The target is a NIPSNAP family protein from Gammaproteobacteria, shown here as a sequence that may be only one domain of it: MIYEVRRYETMPGMMPALHELMANVAMPVFEKVGMRVVGAWEPLVGDYSNVLTYVLAWESMNERAEKWDIFFSHSDWKMGRREAVKKLGKPMVSREFHFFLNPTSYSPLQ
The binder is a minibinder of 63 residues, and its starting sequence is: MKFKESDFILRRLSFERGVAVLTDKKGNKYLLPFKVDEDGEPYYDEDVELVFIDEIPKYLQPN

In silico complex, binder last:
């Protein structure tokens, strides 16, 4: 599998709003589209607390491209994202990063 | 037209600065401004100029 790591740094105080958007909107849409979420994490201990990290698994880069297109076009996502933006009146995210990983031969997750 | 995210394999965005670094499938990195639509999604002007860069700016490097 190819693993996509997504890191979202929030504006101060916005982690609860981002968690709400993820749990109530994004995760249900991931399931409906058939996107495989490996996990989603927040910091327990560390130097930076305003970070959401989650990981998706892909069979190919083509699958990734196709399913993200479906996700971003999905009415549930568009409406849920719009409602979150309207409710807050300000941005949730300060910086966004993503990158891709291949498993090593010794990884329990392949 | 907007840039397709599928043309780039990596992105780094600073929403405070309105600036992104995009990496293409060959590993080339480009600096460009972006805007945010009414849904909160980043987008690029169709005629935006991609500035080739060798190093990612410090404000777009994770801590």
């Amino acid at each position: 599998m190819i693993y996509e790591v997504r890191r979202y740094e929030t504006m101060p105080g916005m982690m609860p709003a981002l968690h709400e958007l993820m749990a109530n909107v994004a995760m249900p849409v991931f399931e409906k589209v058939g996107m495989r979420v490996v996990g989603a994490w927040e910091p327990l201990v560390g130097d930076y607390s305003n970070v959401l990290t989650y990981v998706l698994a892909w069979e190919s880069m083509n699958e990734r491209a196709e399913k993200w297109d479906i996700f971003f076009s999905h009415s549930d996502w568009k409406m849920g994202r719009r409602e979150a933006v309207k409710k807050l009146g300000k941005p949730m995210v300060s910086r966004e990063f993503h990158f891709f990983l291949n498993p090593t031969s010794y990884s329990p997750l392949q | 037209m907007k840039f397709k995210e599928s043309d780039f394999i990596l992105r780094r965005l600073s929403f405070e600065r309105g600036v992104a670094v995009l990496t293409d499938k060959k590993g080339n990195k480009y600096l460009l401004p972006f805007k945010v639509d009414e849904d909160g999604e980043p987008y690029y002007d169709e005629d935006v100029e991609l500035v080739f860069i060798d190093e990612i700016p410090k404000y777009l490097q994770p801590n």

The site on the target combines a strand, a helical face and a few loop residues. The strand residues run from Ser94 to Phe100, with Arg7 and Glu9 nearby; the helices contribute Met61, Arg64, Phe72, Trp77, Lys78, Arg81, Arg82 and Val85; the loops add Met11, Tyr48 and Val93. The surface is therefore rich in both arginine and aromatic rings. The binder's first strand lies along the target strand, where Arg11 and Leu13 form backbone-to-backbone hydrogen bonds with His98 and Glu96. Binder Phe15 covers Val93 and Ser94, Asp39 and Glu41 form salt bridges with Arg82 and Arg81, and the C-terminal tail lies near Arg95 and Phe97. Every structure described here, and every rise, fall or standstill in rank, is a computational estimate and not a measurement.

The first step makes the replacement R11N in the binder's first strand. Arg11 forms a salt bridge with target Glu96 and lies against His98, but it also sits close to Arg6 of the target, which carries the same charge. The variant ranks higher and becomes the incumbent. Asn11 keeps the backbone pairing with His98, and its side chain adds a hydrogen bond to the His98 backbone. Relief from the repulsion at Arg6 probably helps.

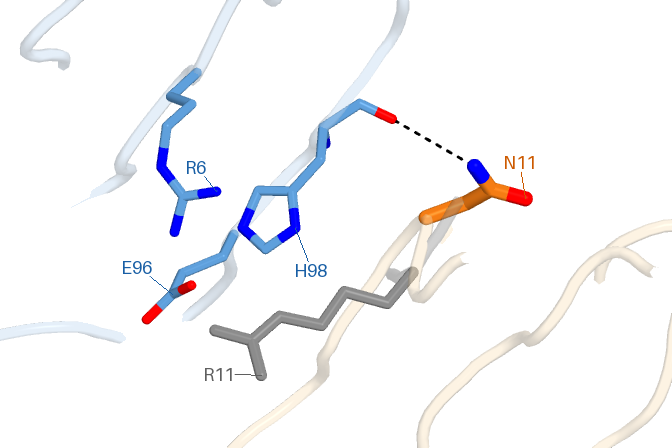
Close-up of R11N, with the old side chain in gray, the new one in orange and target residues Arg6, Glu96 and His98 in blue. In every panel, a dashed line is a polar contact in that particular model; only those that persist from model to model count as bonds in the text.

The next step combines S14D and E41G. Ser14, at the end of the first strand, only grazes target Ser94 and Arg95, whereas Glu41 holds a salt bridge with Arg81 and a hydrogen bond to Trp77. The pair ranks level with the incumbent, which stays. Asp14 now rests against Arg95, while Gly41 has no lasting contact with the target. A favorable charge near Arg95 may offset the loss at Arg81, but the two effects are not separated.

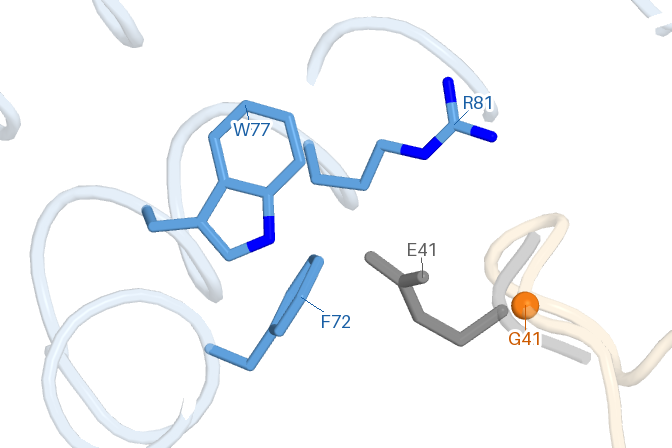
Close-up of E41G, with target residues Phe72, Trp77 and Arg81 drawn.

R12K follows, again in the first strand, where Arg12 lies against the ring of target Phe97. One positively charged side chain replaces another. The variant ranks far lower and is set aside. The model no longer places the binder with any certainty, so there are no new contacts to interpret. One possibility is that lysine, which lacks arginine's flat charged group, is a poorer partner for an aromatic ring.

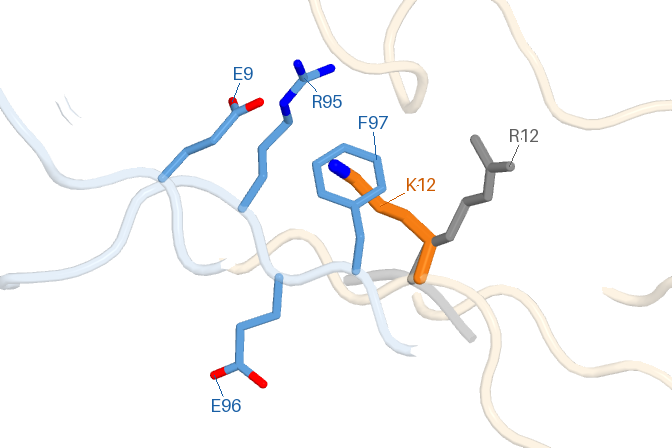
Close-up of R12K, with the variant laid onto the earlier design's pose and target residues Glu9, Arg95, Glu96 and Phe97 drawn.

N11M and L60M are tried together. Asn11 bonds to His98 through both its backbone and its side chain; Leu60, in the tail, brushes Arg95 and Phe97. This double variant ranks lower, and the incumbent remains. Met11 retains a backbone hydrogen bond to His98 but loses the one made by the side chain, as expected for a nonpolar residue, while Met60 touches the target much as Leu60 did. The contacts point toward position 11, though neither replacement is tested alone.

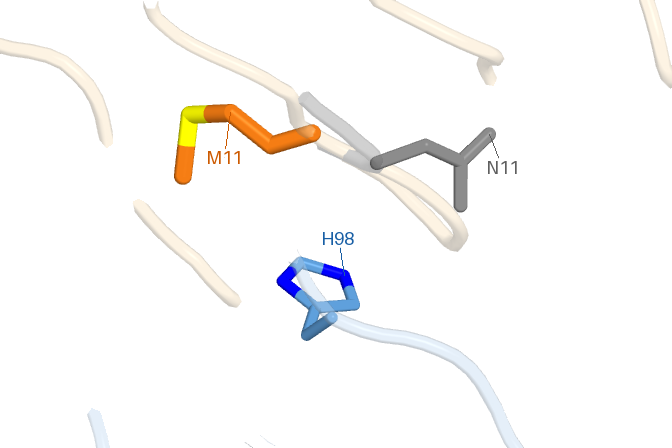
Close-up of N11M, with target residue His98 drawn.

A single replacement, K58E, reverses a charge in the C-terminal loop, where Lys58 makes only slight contact with target Arg95. The result ranks about the same, so nothing is carried forward. Glu58 has no steady contact with the target, and a side chain so loosely engaged probably has little influence either way.

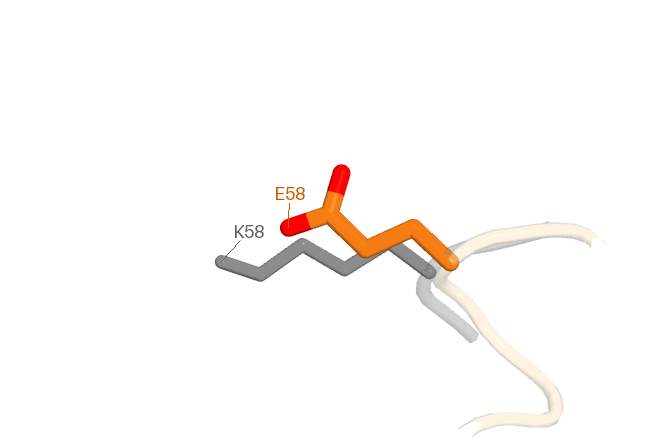
Close-up of K58E, where no target residue is close enough to be drawn.

Position 11 returns in N11L, joined by P62Y. Asn11 still has its two kinds of hydrogen bond to His98, and Pro62 lies against Phe97. The combination ranks neither higher nor lower in any meaningful way, and the incumbent stays. Leu11 preserves the backbone pairing but not the side-chain bond, while Tyr62 spreads over Arg7, Phe97 and Phe99. The broader aromatic contact may compensate for the lost polar one.

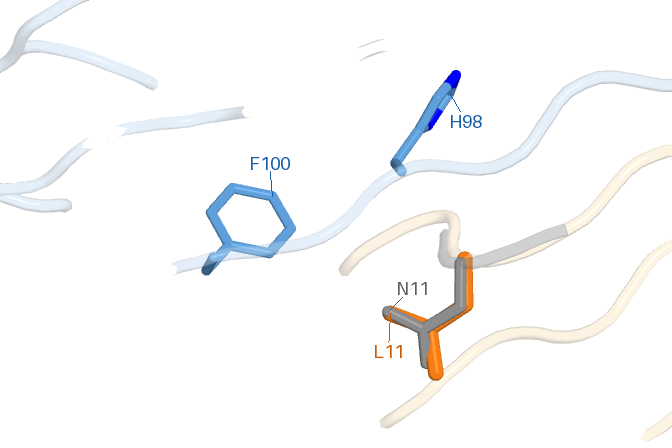
Close-up of N11L, with target residues His98 and Phe100 drawn.

The following step places two aromatic residues in loops, E16F and E38Y. Glu16 just reaches target Ser94, and Glu38 just reaches Val85. Together they rank far lower, and both are dropped. The predicted complex loses any dependable arrangement, which leaves no contacts to compare. Two bulky rings may be hard to accommodate here, but the result does not show which of them matters more.

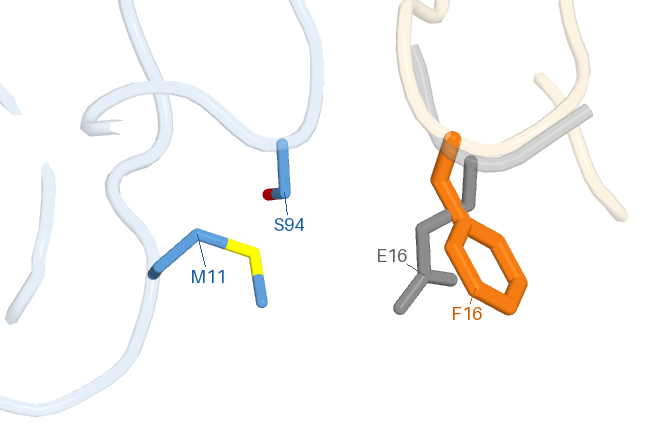
Close-up of E16F, with the variant laid onto the earlier design's pose and target residues Met11 and Ser94 drawn.

R12A shortens the side chain that lies on Phe97 and removes its charge. The variant ranks higher and is the new incumbent, carrying R11N and R12A. Ala12 still touches Phe97, and the binder's Pro62 now reaches Phe99 as well, although Phe15 gives up its contact with Glu96. A small, uncharged residue seems to suit this aromatic surface, which also fits the poor showing of lysine.

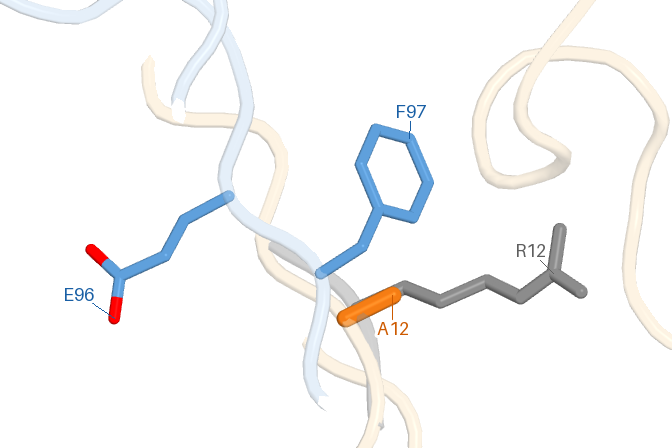
Close-up of R12A, with target residues Glu96 and Phe97 drawn.

E16P and P62K change two loop positions at once. Glu16 has its light touch on Ser94, and Pro62 lies against Phe97 and Phe99. No real change in rank follows, and the incumbent holds. Pro16 sits more firmly on Ser94, Lys62 stays on both phenylalanines, and Asn63 gains contact with Tyr48, but Ile9 leaves Met61 and Leu10 leaves His98. These gains and losses may roughly cancel.

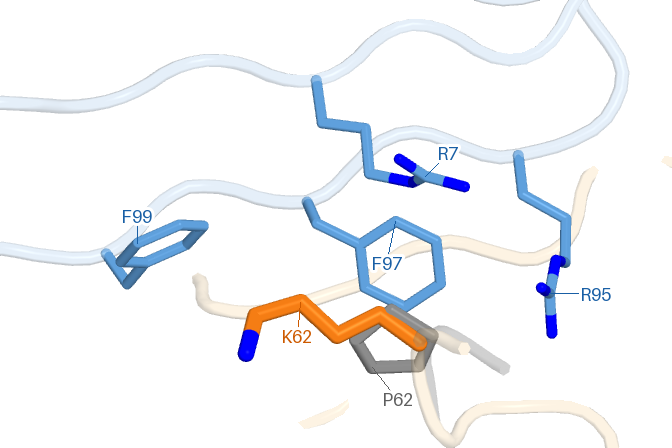
Close-up of P62K, with target residues Arg7, Arg95, Phe97 and Phe99 drawn.

S14D appears again, this time with D39L. Ser14 barely meets Ser94 and Arg95, while Asp39 holds Arg82 through a salt bridge and close packing. The pair ranks higher, and both replacements join the incumbent. Asp14 lies against Arg95, and Leu39 stays on Arg82 while its backbone forms a hydrogen bond to Arg81. The opposite charge at Arg95 may help, yet the share owed to each replacement is unknown.

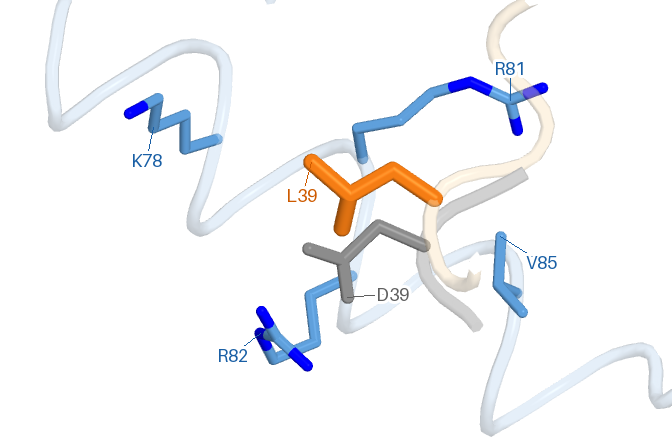
Close-up of D39L, with target residues Lys78, Arg81, Arg82 and Val85 drawn.

Next come E5P and L13N. Glu5 forms a salt bridge with target Arg64; Leu13 packs against Glu96 and pairs with it through the backbone. The double variant ranks far lower and is rejected. Pro5 loses its partner altogether, whereas Asn13 keeps the backbone pairing and the packing and even adds a hydrogen bond to Glu96. The contacts alone do not explain so large a drop, and the replacements cannot be judged separately.

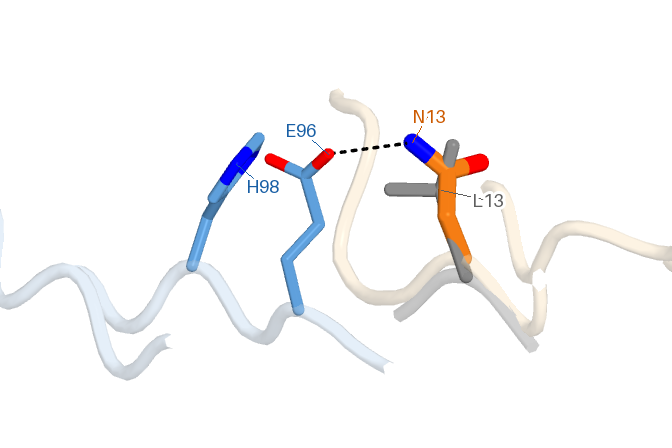
Close-up of L13N, with target residues Glu96 and His98 drawn.

L22Y and N63D are then introduced. Leu22, in the second strand, has no steady contact with the target, and Asn63, at the very end of the tail, only skims Arg95. This version ranks higher, and the incumbent now includes both. Tyr22 still touches nothing on the target, but Asp63 packs against Tyr48, Glu38 forms a salt bridge with Arg82, and Pro62 reaches Arg7, even as Glu5 loses its salt bridge with Arg64. Added negative charge may suit this arginine-rich side of the target, though any part played by Tyr22 remains open.

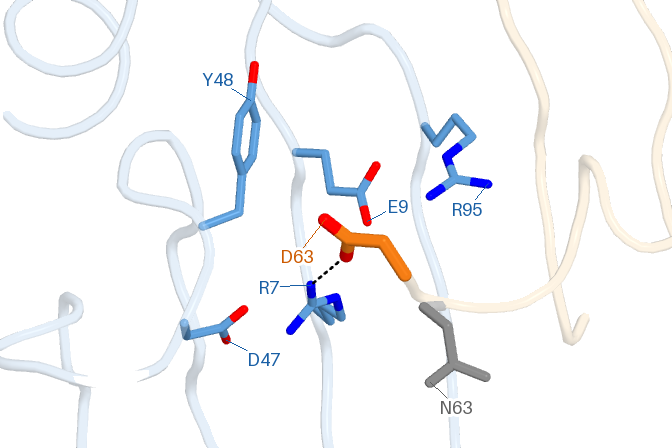
Close-up of N63D, with target residues Arg7, Glu9, Asp47, Tyr48 and Arg95 drawn.

E16T tests the loop after the first strand by itself. Glu16 lightly touches Met11 and Ser94. The variant ranks on a par with the incumbent, which does not change. Thr16 retains only the faint contact with Ser94, and a position that contributes so little probably has little to lose.

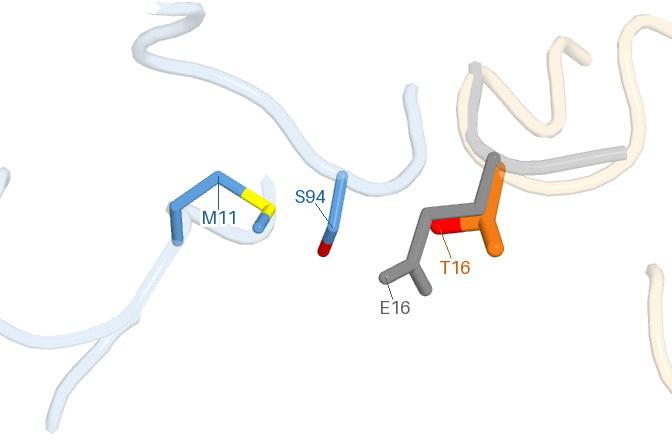
Close-up of E16T, with target residues Met11 and Ser94 drawn.

F15Y is paired with E49K. Phe15 packs on Val93 and Ser94 and pairs with Ser94 through the backbone; Glu49 does not touch the target steadily. Their combined rank is essentially unchanged, and the incumbent stays. Tyr15 keeps all those contacts and gains a hydrogen bond to Glu96, while Lys49 remains without a steady partner. Since both side chains at position 15 are aromatic, the packing is likely to be much the same.

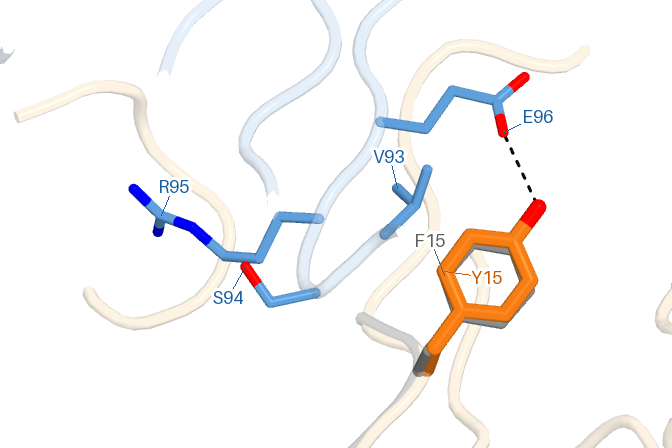
Close-up of F15Y, with target residues Val93, Ser94, Arg95 and Glu96 drawn.

In the step with E16D and G40Q, Glu16 again has only slight contact with Met11 and Ser94, and Gly40, in the fifth strand, barely meets Arg81. The variant ranks about level, so the incumbent is kept. Asp16 touches the same two residues as before, and Gln40 settles against Val85. A polar side chain on a nonpolar valine may offer little benefit.

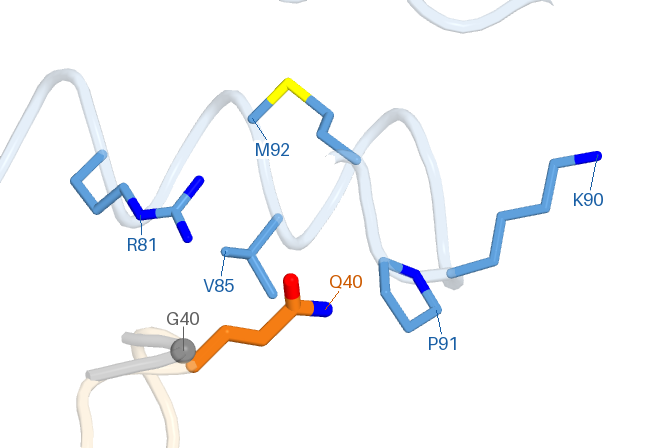
Close-up of G40Q, with target residues Arg81, Val85, Lys90, Pro91 and Met92 drawn.

A12K and D63Y come as a pair. Ala12 lies on Phe97, and Asp63 packs against Tyr48. The design ranks far lower, and neither replacement is retained. Its modelled position on the target is too uncertain to read contacts from. Lysine at position 12 is a likely cause, because it fares just as badly there by itself in an earlier background, but a contribution from Tyr63 cannot be excluded.

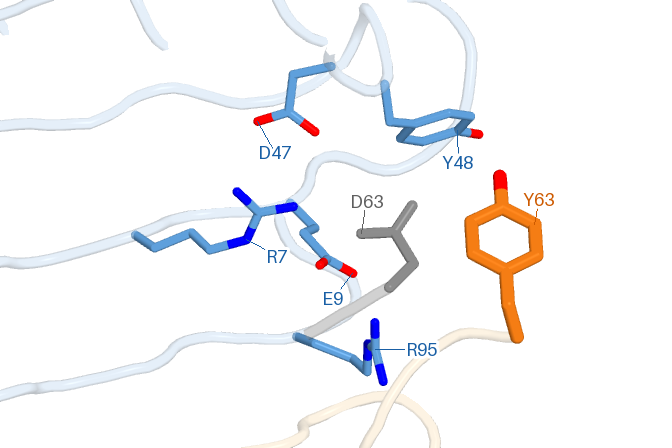
Close-up of D63Y, with the variant laid onto the earlier design's pose and target residues Arg7, Glu9, Asp47, Tyr48 and Arg95 drawn.

L39F and Y59F enlarge one side chain and remove a hydroxyl group from another. Leu39 packs on Arg82 and bonds to Arg81 through its backbone; Tyr59 makes a backbone hydrogen bond to Arg95. Together they rank lower, leaving the incumbent in place. Phe39 stays on Arg82 but loses the bond to Arg81, while Phe59 keeps its own to Arg95. The larger ring may fit less well at position 39, though the pairing leaves this unproven.

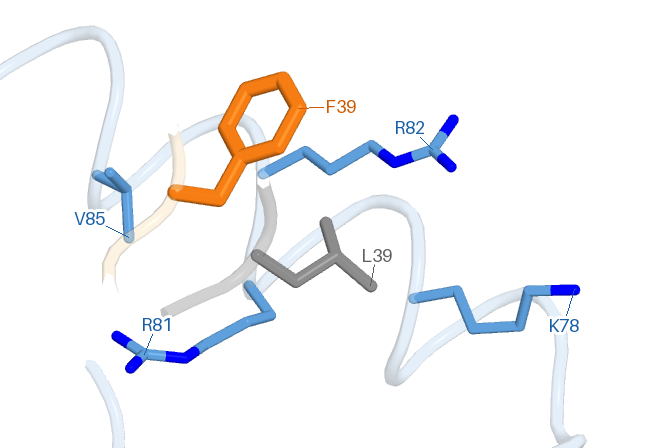
Close-up of L39F, with target residues Lys78, Arg81, Arg82 and Val85 drawn.

F15Y is now made alone, replacing the phenylalanine that covers Val93 and Ser94. It ranks about the same as the incumbent, which remains. Tyr15 preserves the packing and the backbone pairing and again gains a hydrogen bond to Glu96, while Pro62 loses its contact with Arg7. The extra polar contact evidently brings no visible predicted advantage, perhaps because the aromatic ring already does most of the work.

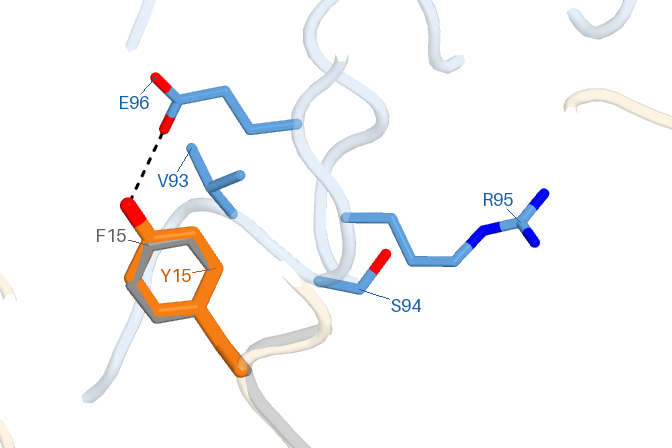
Close-up of F15Y as a single replacement, with target residues Val93, Ser94, Arg95 and Glu96 drawn.

I9W and D14W put two tryptophans into the first strand. Ile9 packs on Met61 and Phe100, and Asp14 lightly touches Ser94 and Arg95. The pair ranks lower, and the incumbent stands. Trp9 covers the same two residues, Trp14 packs on Arg95, and Glu16 gains contacts with Met11 and Ser94, but Glu38 loses its salt bridge with Arg82. Losing the negative charge at position 14 may count against the variant, although I9W could be equally responsible.

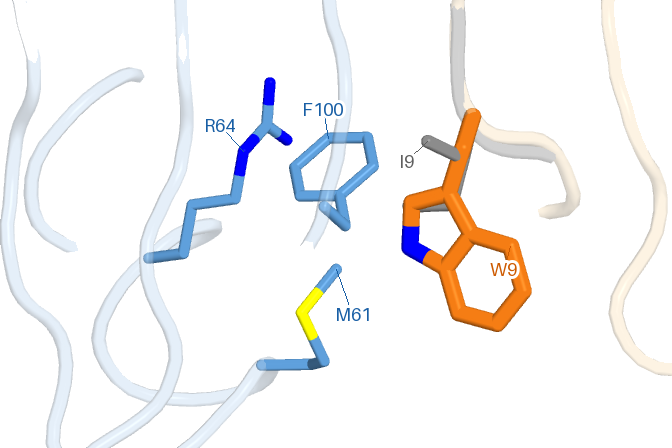
Close-up of I9W, with target residues Met61, Arg64 and Phe100 drawn.

The best design overall is thus the incumbent that carries R11N, R12A, S14D, L22Y, D39L and N63D. It ranks far higher than the starting design, and its interface is predicted with confidence. Its sequence is: MKFKESDFILNALDFERGVAVYTDKKGNKYLLPFKVDELGEPYYDEDVELVFIDEIPKYLQPD

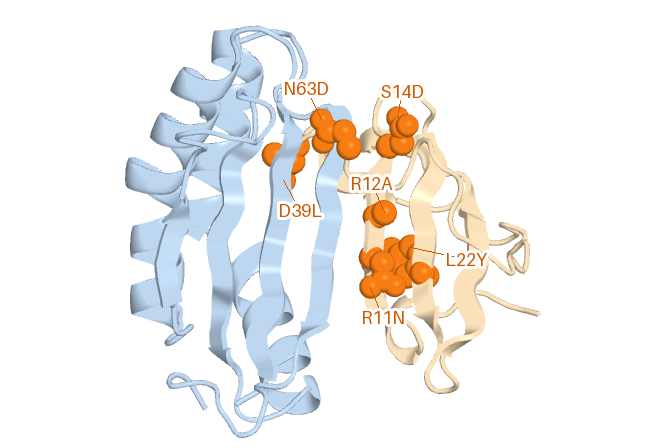
The whole final complex, with the target in pale blue, the binder in pale orange and the side chains that differ from the start shown as orange spheres.

What the predictions favor for this target is, above all, a first strand that pairs closely with target residues Ser94 to His98. Position 12 gives the clearest lesson: facing Phe97, it wants a small, uncharged side chain such as alanine, and lysine should be avoided. At position 11, asparagine is preferred to arginine, since it bonds to the His98 backbone and brings no positive charge near Arg6; leucine and methionine give no gain, though each is tried only with a partner. Ile9 and Leu13 supply nonpolar contact and are best left alone, as the variants that change them rank lower, albeit in pairs. Position 15 needs an aromatic ring, and phenylalanine and tyrosine serve equally well.

Around the arginines, acidic side chains appear useful at positions 14, 38 and 63, near Arg95, Arg82 and Tyr48 respectively, but no step isolates any of them. Nor is every salt bridge essential: Asp39 gives way to leucine in a variant that ranks higher, and the loss of Glu41 in another leaves the rank unchanged. Leucine at position 39 looks better than phenylalanine, with the same caution about paired replacements. In the tail, Tyr59 and Gln61 hold Arg95 through their backbones, while position 62 accepts proline, tyrosine or lysine against the phenylalanines. Positions 16 and 58 tolerate several changes and offer little to gain, but bulky aromatic residues at 16 and 38 together are best avoided.